Client: Which surface of the target does this nanobody cover? The target is a DUF222 domain-containing protein from Kribbella.

Target sequence: MDDRAVETMSGDELLSDADVIETAIEELLARRHQVIRRLDEIRYAEEIGAHDTARLIEKRYRLDPTEARRRVRLALALPKHPTVAAALAAPGHDLPDDAVVLSSAQADAIVSALEKLPQRANIPVEELDAAAGAMVEAARHMNPSDLRSLGEQVRNILDTDGPEPREAAARAREEVWVKKADDGVKFGGYLAGENAEKLQTVL

Starting nanobody: QVQLQESGGGLVQPGGSLRLSCAASGSTSGIQAMGWYRQAPGKQREPVAISLPQGIAMYAEPVKGRFTISRDNAQNKVYLQMNSLKPEDTAVYYCWLKQSGRSRGSWGQGTQVTVSS

Structure prediction before any mutation:
Amino acid sequence: MDDRAVETMSGDELLSDADVIETAIEELLARRHQVIRRLDEIRYAEEIGAHDTARLIEKRYRLDPTEARRRVRLALALPKHPTVAAALAAPGHDLPDDAVVLSSAQADAIVSALEKLPQRANIPVEELDAAAGAMVEAARHMNPSDLRSLGEQVRNILDTDGPEPREAAARAREEVWVKKADDGVKFGGYLAGENAEKLQTVL
Amino acid sequence: QVQLQESGGGLVQPGGSLRLSCAASGSTSGIQAMGWYRQAPGKQREPVAISLPQGIAMYAEPVKGRFTISRDNAQNKVYLQMNSLKPEDTAVYYCWLKQSGRSRGSWGQGTQVTVSS
Repeated sequence: MDDRAVETMSGDELLSDADVIETAIEELLARRHQVIRRLDEIRYAEEIGAHDTARLIEKRYRLDPTEARRRVRLALALPKHPTVAAALAAPGHDLPDDAVVLSSAQADAIVSALEKLPQRANIPVEELDAAAGAMVEAARHMNPSDLRSLGEQVRNILDTDGPEPREAAARAREEVWVKKADDGVKFGGYLAGENAEKLQTVL
Repeated sequence: QVQLQESGGGLVQPGGSLRLSCAASGSTSGIQAMGWYRQAPGKQREPVAISLPQGIAMYAEPVKGRFTISRDNAQNKVYLQMNSLKPEDTAVYYCWLKQSGRSRGSWGQGTQVTVSS
């Protein structure tokens, strides 16, 4: 991409170039998942004296620990969800024109939601694949936050033992704090269920 | 904002059938999923069924084979056909939907279903 060409481009040309850039970024992210997965499979971090793959990439690229763990978690989870993995943007990808192509963030949202299902739930592979496929189709019009919210509902249906204790625990964690700052207030906390909905309504 | 209105609840004998309807009105663009939850007295709200894109329907285990969810996308309606009803199906049934670009789903007011002889 030529930096000087940007100043001479029309809005349509700029948007077209932005689309090319986004595609290239997502292809690189898809490759990075594969690289991280393989580094973990061969236990390369341990071979060179690092504690694990997440610690290796955390130090090497100066990532926050949560981000490093997120990258490894996603890389290791993707092969377990072939419908999601197949929908990622990859070099030489040959999908029908109307097929959904996921961003890495969308794939992370879907996979993270499904990975929260406990092993004891013993979900049939066919149901899990169908759920993943439905969420991939939803991604046509849903951002990662939308997909996480949808995934919670999908998970609630798949795990009949899961949602009841979680709602009670969420209600028990409700708290709100307010403190004075300069010319206003700072506030924060956690609200669940009906109280969370009431707050969203006033904002 | 979107409004959801349930209908079709009522009293039915065990083994009977009911069909719930839910109509969405107002700001209805971008509806991606619609579904049903229920809450029995003294219990927490639990999922029943969800209609996802591409005609994918998912059902909670207690209702599989007995309940069928369907949608009319042109009218922004979702239906729940409930067959072989049991006393344990007695609950308030809530319509739910999820729109793209909204961080939260939207809920209806609920409709009572009572299964009793």

Consultant: It covers a mostly helical surface, with nonpolar target residues such as A134, L150 and I157 alongside polar ones such as D146 and Q153. Every target residue we discuss is numbered 127 or higher, while lower numbers belong to the binder. The structures and the changes in binding are all computed, and none is measured.

Client: Trial 1 is K98->L in CDR3. The lysine lies against target M142 and D146, forming a salt bridge with the latter. What happens?

Consultant: Predicted affinity increases, and this becomes the running best. Leucine gives up the salt bridge, keeps M142 and reaches S149 and L150. Nonpolar packing probably pays better here than a charge pair, whose partners must shed water to meet.

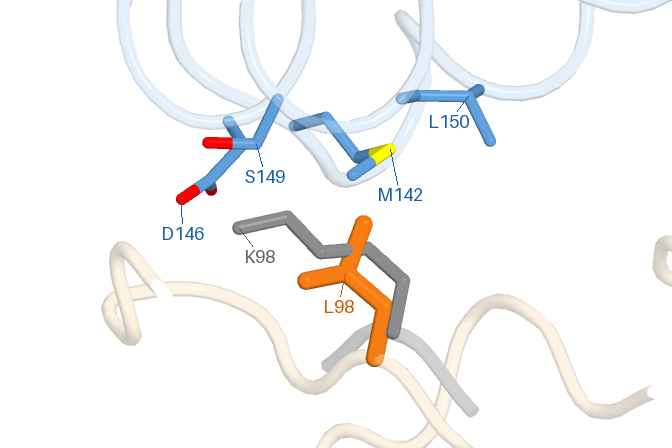
K98->L beside target M142, D146, S149 and L150, with the old side chain gray, the new one orange and target residues blue. Throughout, dashed lines are the polar contacts of just the one model drawn; the description keeps to bonds found in a majority of the models.

Client: Trial 2 is L52->K in CDR2, where leucine rests on target A134 and L150.

Consultant: The calculation strongly disfavors it. No reliable binding arrangement emerges, so new contacts cannot be described. The likely problem is placing a charge on a nonpolar patch.

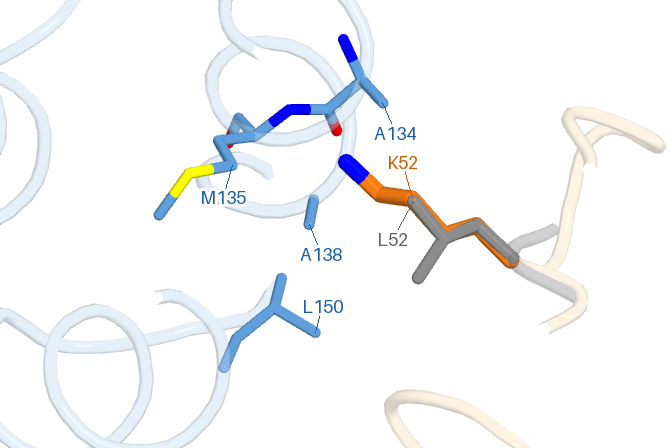
L52->K, overlaid on the earlier design's pose, with target A134, M135, A138 and L150.

Client: And trial 3, L52->I, at that same spot against A134 and L150?

Consultant: It is predicted to be neutral, so L52 stays. Isoleucine holds L150 but leaves A134. Elsewhere, hydrogen bonds to target E137 and H141 give way to bonds with D146, and these changes may roughly cancel.

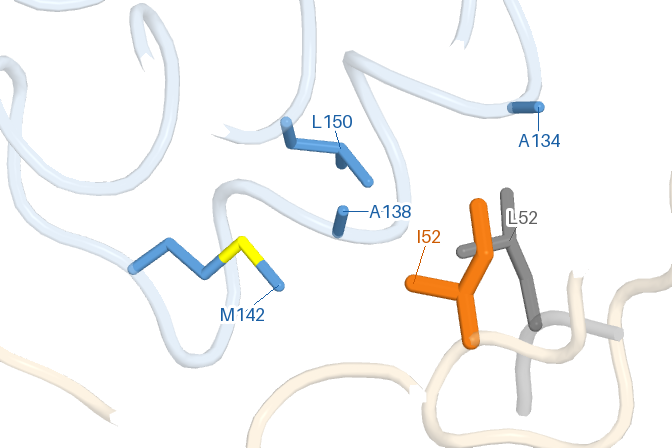
L52->I with target A134, A138, M142 and L150.

Client: Trial 4 combines Q32->S in CDR1, I56->L in CDR2 and L98->H. Beforehand, Q32 touches target M142, I56 touches A134, and L98 meets M142, S149 and L150.

Consultant: This variant underperforms badly in silico. S32 and L56 keep their predecessors' partners, while H98 sits against M142 and D146, away from S149 and L150. Losing the leucine's packing is a plausible cause, but the mutations are not tested separately.

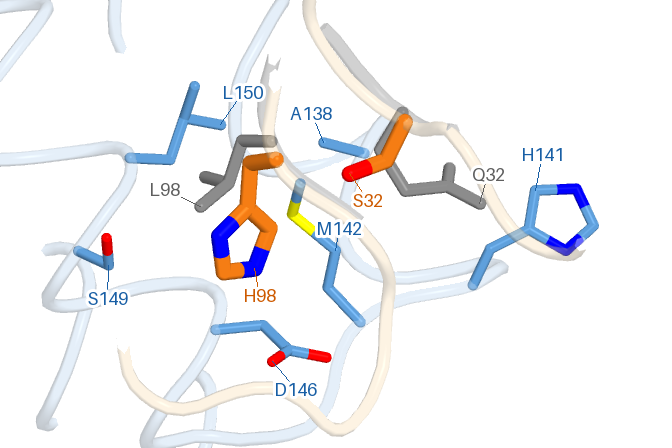
L98->H and Q32->S with target A138, H141, M142, D146, S149 and L150.

Client: Trial 5 has Q54->N and A57->P in CDR2, plus L98->K. Q54 packs against and hydrogen-bonds to target E137, A57 has no lasting contact, and L98 sits as before.

Consultant: Predicted affinity decreases sharply. N54 retains only the hydrogen bond, K98 trades packing for the D146 salt bridge, and bonds to target H141 and S149 disappear. Undoing trial 1 probably contributes, and proline may also strain the loop.

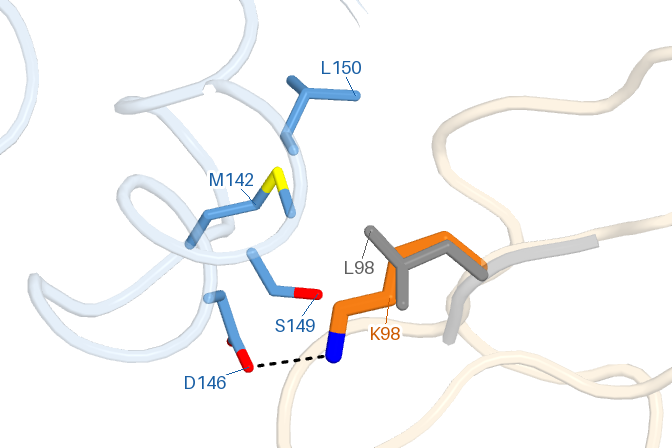
L98->K with target M142, D146, S149 and L150.

Client: Trial 6 brings A33->V in CDR1, L52->Y, and Q99->K in CDR3. A33 grazes target L150, L52 lies on A134 and L150, and Q99 has no regular partner.

Consultant: The set is predicted to be highly deleterious, and the binder cannot be placed with confidence. Larger side chains may crowd the area around L150, though no single mutation can be blamed.

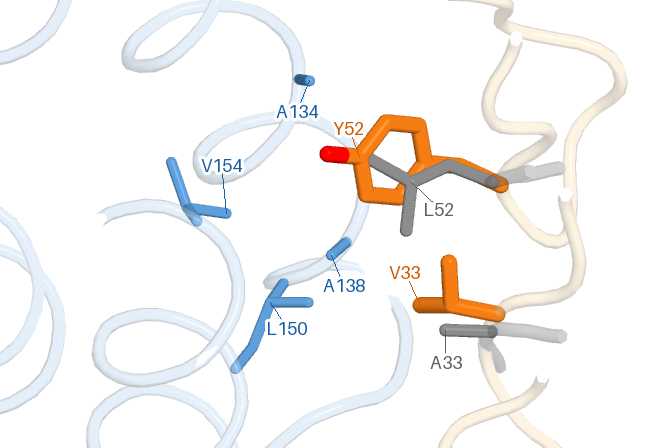
L52->Y and A33->V with target A134, A138, L150 and V154.

Client: What about trial 7, M58->I? This CDR2 methionine nestles among target A131, V154, I157 and L158.

Consultant: It is predicted to weaken binding greatly. Isoleucine keeps A131, V154 and I157 but loses L158, and binder S100 switches its hydrogen bond from H141 to D146. Both side chains are nonpolar, so shape probably matters: methionine is long and flexible, whereas isoleucine branches near the backbone.

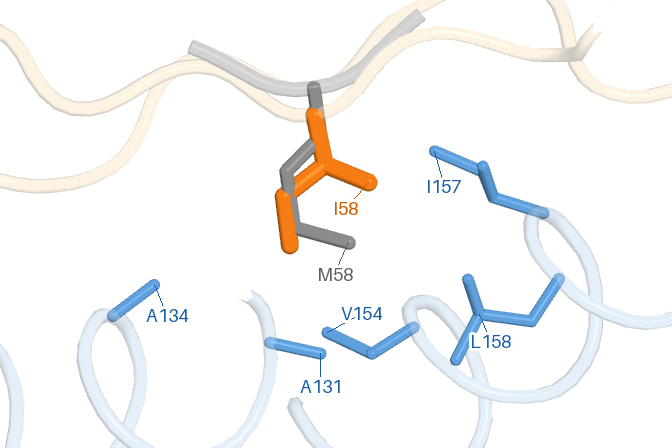
M58->I with target A131, A134, V154, I157 and L158.

Client: Trial 8 is G105->L, at a CDR3 glycine that makes no consistent contact with the target.

Consultant: The calculation favors it, and it joins L98 in the running best. Leucine lies against target Q153, and binder S103 picks up S145. The added side chain seems to cover surface that glycine leaves unused.

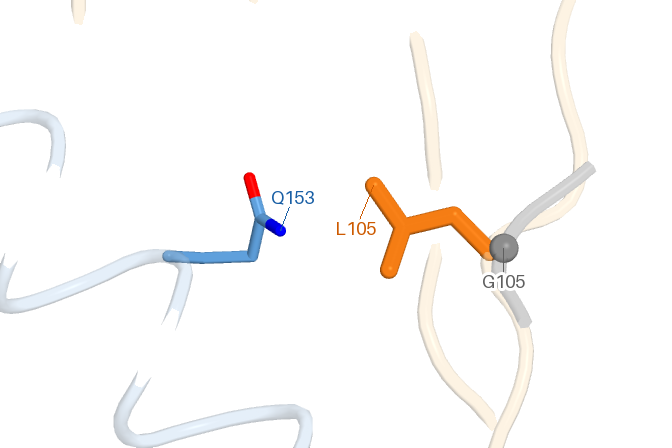
G105->L with target Q153.

Client: Trial 9 combines Q32->L, Q54->E and, in CDR3, S100->H. Q32 touches target M142, Q54 hydrogen-bonds to E137, and S100 bonds to the backbone of H141.

Consultant: It outperforms the running best in silico, and all three mutations carry forward. L32 meets M142 and D146, while E54 and H100 pack against and hydrogen-bond to H141 and D146, respectively. The binder shifts, gaining contacts with target Q153, E164 and P165 and shedding some with A138, V154 and L158. The benefit may come from the new seating as a whole.

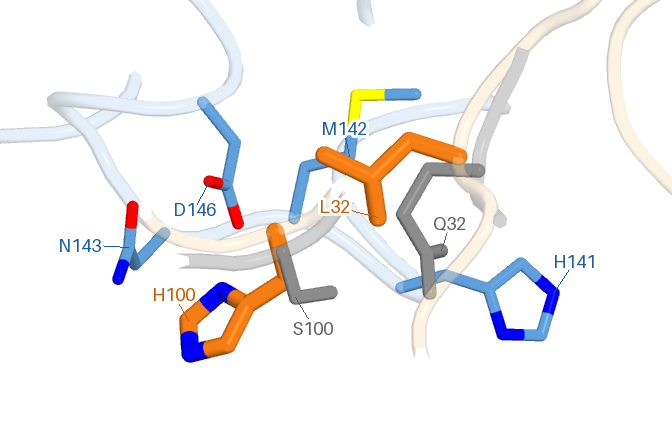
Q32->L and S100->H, with the old binder overlaid on the new pose, beside target H141, M142, N143 and D146.

Client: Trial 10 is L105->N. The leucine now rests on target Q153, and its backbone hydrogen-bonds to E167.

Consultant: Predicted affinity decreases. Asparagine forms a hydrogen bond to Q153, but the leucine's contacts go, as does some packing on target V154 and P165. A polar bond apparently does not replace nonpolar coverage, even next to a glutamine.

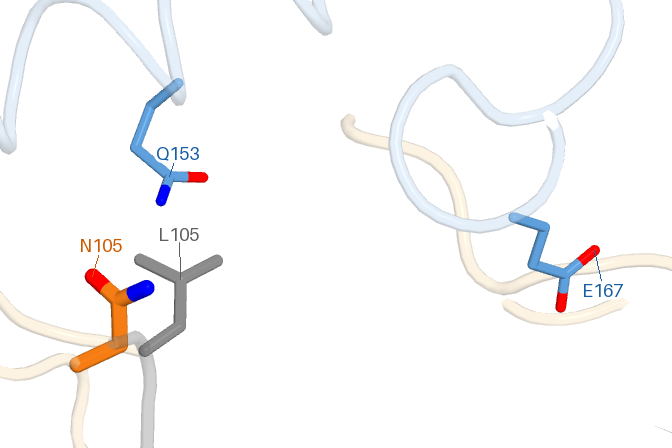
L105->N with target Q153 and E167.

Client: Trial 11 is R104->N, at a CDR3 arginine that leans on target E167.

Consultant: Predicted binding is about the same, and R104 stays. Asparagine hydrogen-bonds to target R166 instead, perhaps exchanging one modest contact for another.

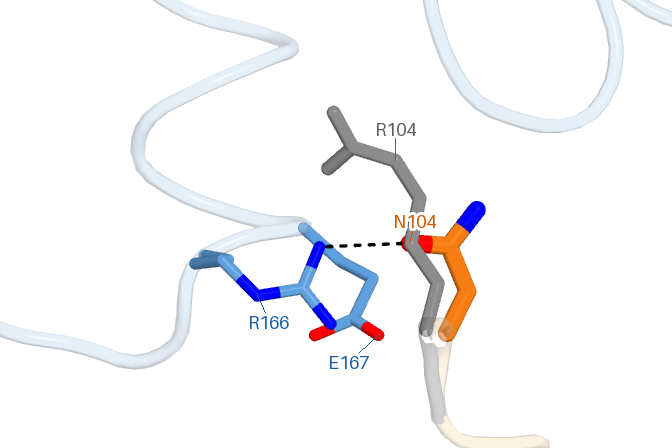
R104->N with target R166 and E167.

Client: In trial 12, L98->A changes the leucine that now sits on target S149 and L150. How does it fare?

Consultant: It is predicted to be deleterious. Alanine makes no lasting contact, and the binder also loses backbone hydrogen bonds from G101 to D146 and from S103 to R166. This suggests that position 98 needs reach as well as nonpolar character.

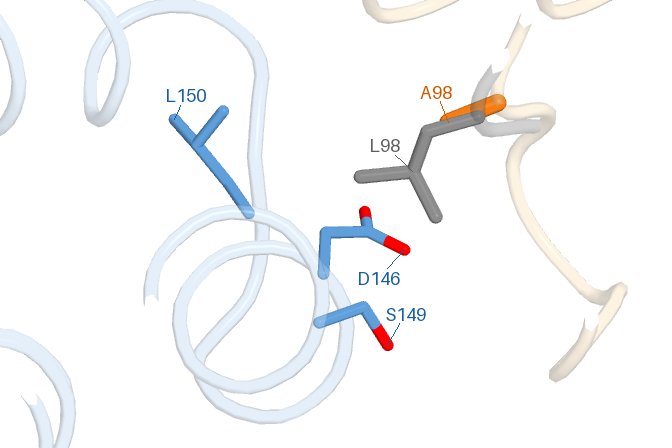
L98->A with target D146, S149 and L150.

Client: Trial 13 joins E54->Q with W96->S and S103->R in CDR3. E54 bonds to target H141, W96 lies against Q153, and the S103 backbone bonds to R166.

Consultant: The combination is disfavored by the calculation. Q54 only brushes E137, R140 and H141, S96 has no stable partner, and R103 skims S149 and E152. Each position loosens its hold, so any of them could contribute.

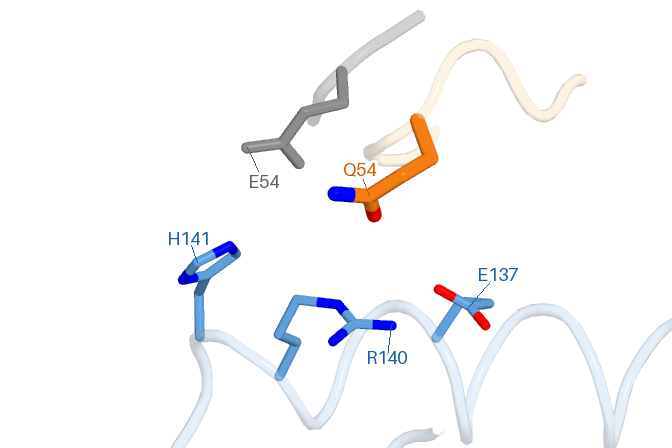
E54->Q with target E137, R140 and H141.

Client: Trial 14 is Y59->L in CDR2. The tyrosine only just reaches target I157.

Consultant: This mutation is predicted to be neutral and is not kept. Leucine is equally marginal against I157, so the position probably adds little to the interface.

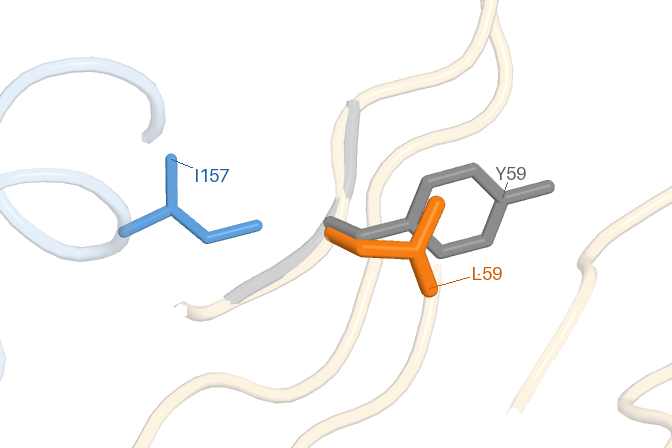
Y59->L with target I157.

Client: Trial 15 makes I56->G, Y59->Q and L105->F. I56 covers target A134 and E137, Y59 grazes I157, and L105 contacts Q153 and E167.

Consultant: Together they are predicted to weaken binding substantially. G56 loses touch with the target, Q59 remains marginal, and F105 meets Q153 without the backbone bond to E167. A gap at 56 or an awkward ring at 105 could be responsible.

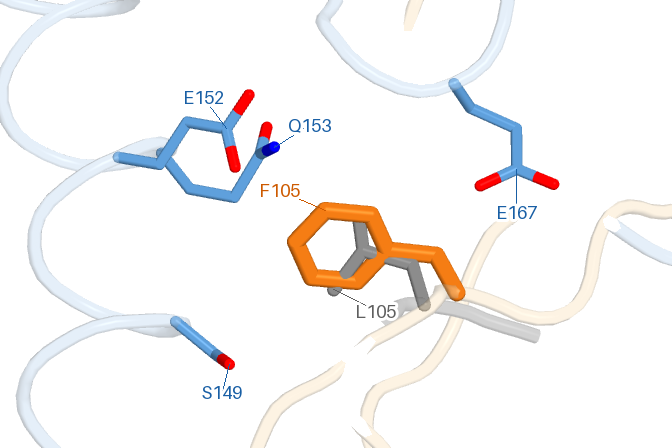
L105->F with target S149, E152, Q153 and E167.

Client: Trial 16 is R104->I, again replacing the arginine beside target E167.

Consultant: Predicted affinity is essentially unchanged, and the running best stands. Isoleucine touches target E197 instead. With asparagine also tolerated, this position appears to have little chemical preference.

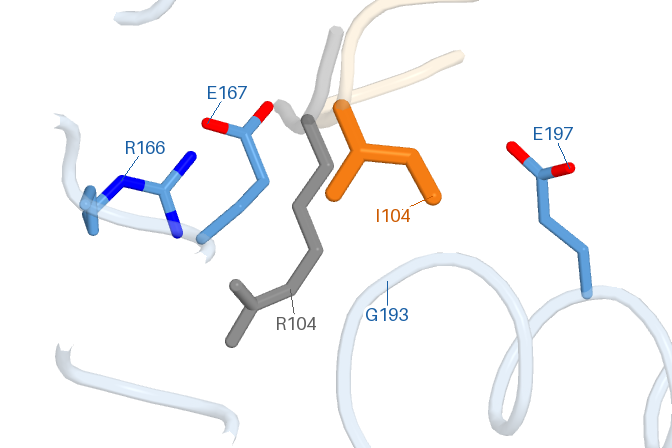
R104->I with target R166, E167, G193 and E197.

Client: Trial 17 is L105->H, at the leucine that packs against target Q153 and bonds through its backbone to E167.

Consultant: It underperforms in silico by a wide margin. Histidine still meets Q153, but the E167 bond is gone, and binder Y37, Q44 and I50 lose packing on P165, E164 and V154, respectively. A flat, polar ring may unsettle the surrounding fit that leucine supports.

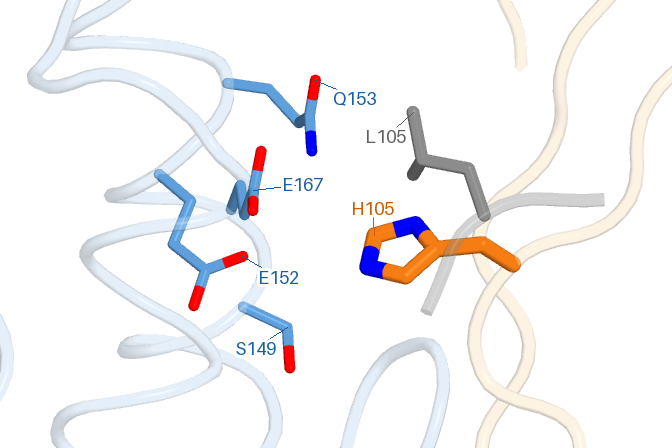
L105->H with target S149, E152, Q153 and E167.

Client: Trial 18 is I56->M, where isoleucine lies across target A134 and E137.

Consultant: The calculation shows no real preference, so I56 stays. Methionine keeps both partners. Binder P53 gains M142 and M58 regains L158, while L52 loses A134, plausibly an even trade.

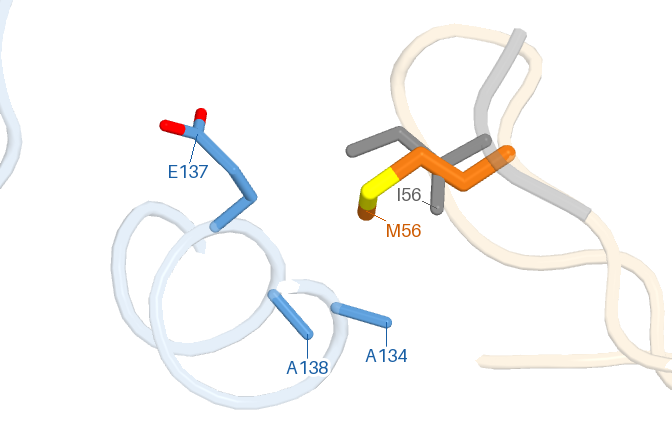
I56->M with target A134, E137 and A138.

Client: Which design is best overall?

Consultant: The one from trial 9, carrying Q32->L, Q54->E, K98->L, S100->H and G105->L. It far outperforms the starting nanobody in silico, and its interface is predicted with confidence.

Final sequence: QVQLQESGGGLVQPGGSLRLSCAASGSTSGILAMGWYRQAPGKQREPVAISLPEGIAMYAEPVKGRFTISRDNAQNKVYLQMNSLKPEDTAVYYCWLLQHGRSRLSWGQGTQVTVSS

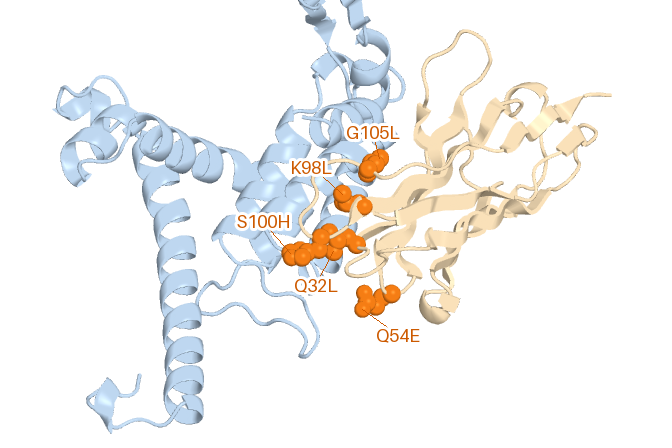
The whole final complex, with the target pale blue, the binder pale orange and side chains that differ from the start as orange spheres.

Client: So what does this target want from a binder?

Consultant: The predictions favor nonpolar side chains of suitable shape along its helices. The clearest cases are binder L98 against target S149 and L150, and L105 against Q153, each beneficial as a single mutation. They also favor leucine or isoleucine at 52 near L150, and methionine at 58 against A131, V154 and I157. Position 56 accepts isoleucine or methionine.

Around target H141, M142 and D146, the binder's L32, E54 and H100 are favored as a group, mixing packing with hydrogen bonds. The modelled interface also uses W96 against Q153 and the framework, where Y37 hydrogen-bonds to Q153 and N156 and K64 forms a salt bridge with E127, although no trial isolates these. Positions 59 and 104 tolerate the single mutations tried.

The predictions argue against lysine at 52, isoleucine at 58, alanine or lysine at 98, and glycine, asparagine or histidine at 105. At 98 and 105, they prefer a leucine's packing even when the alternative offers a salt bridge or a hydrogen bond.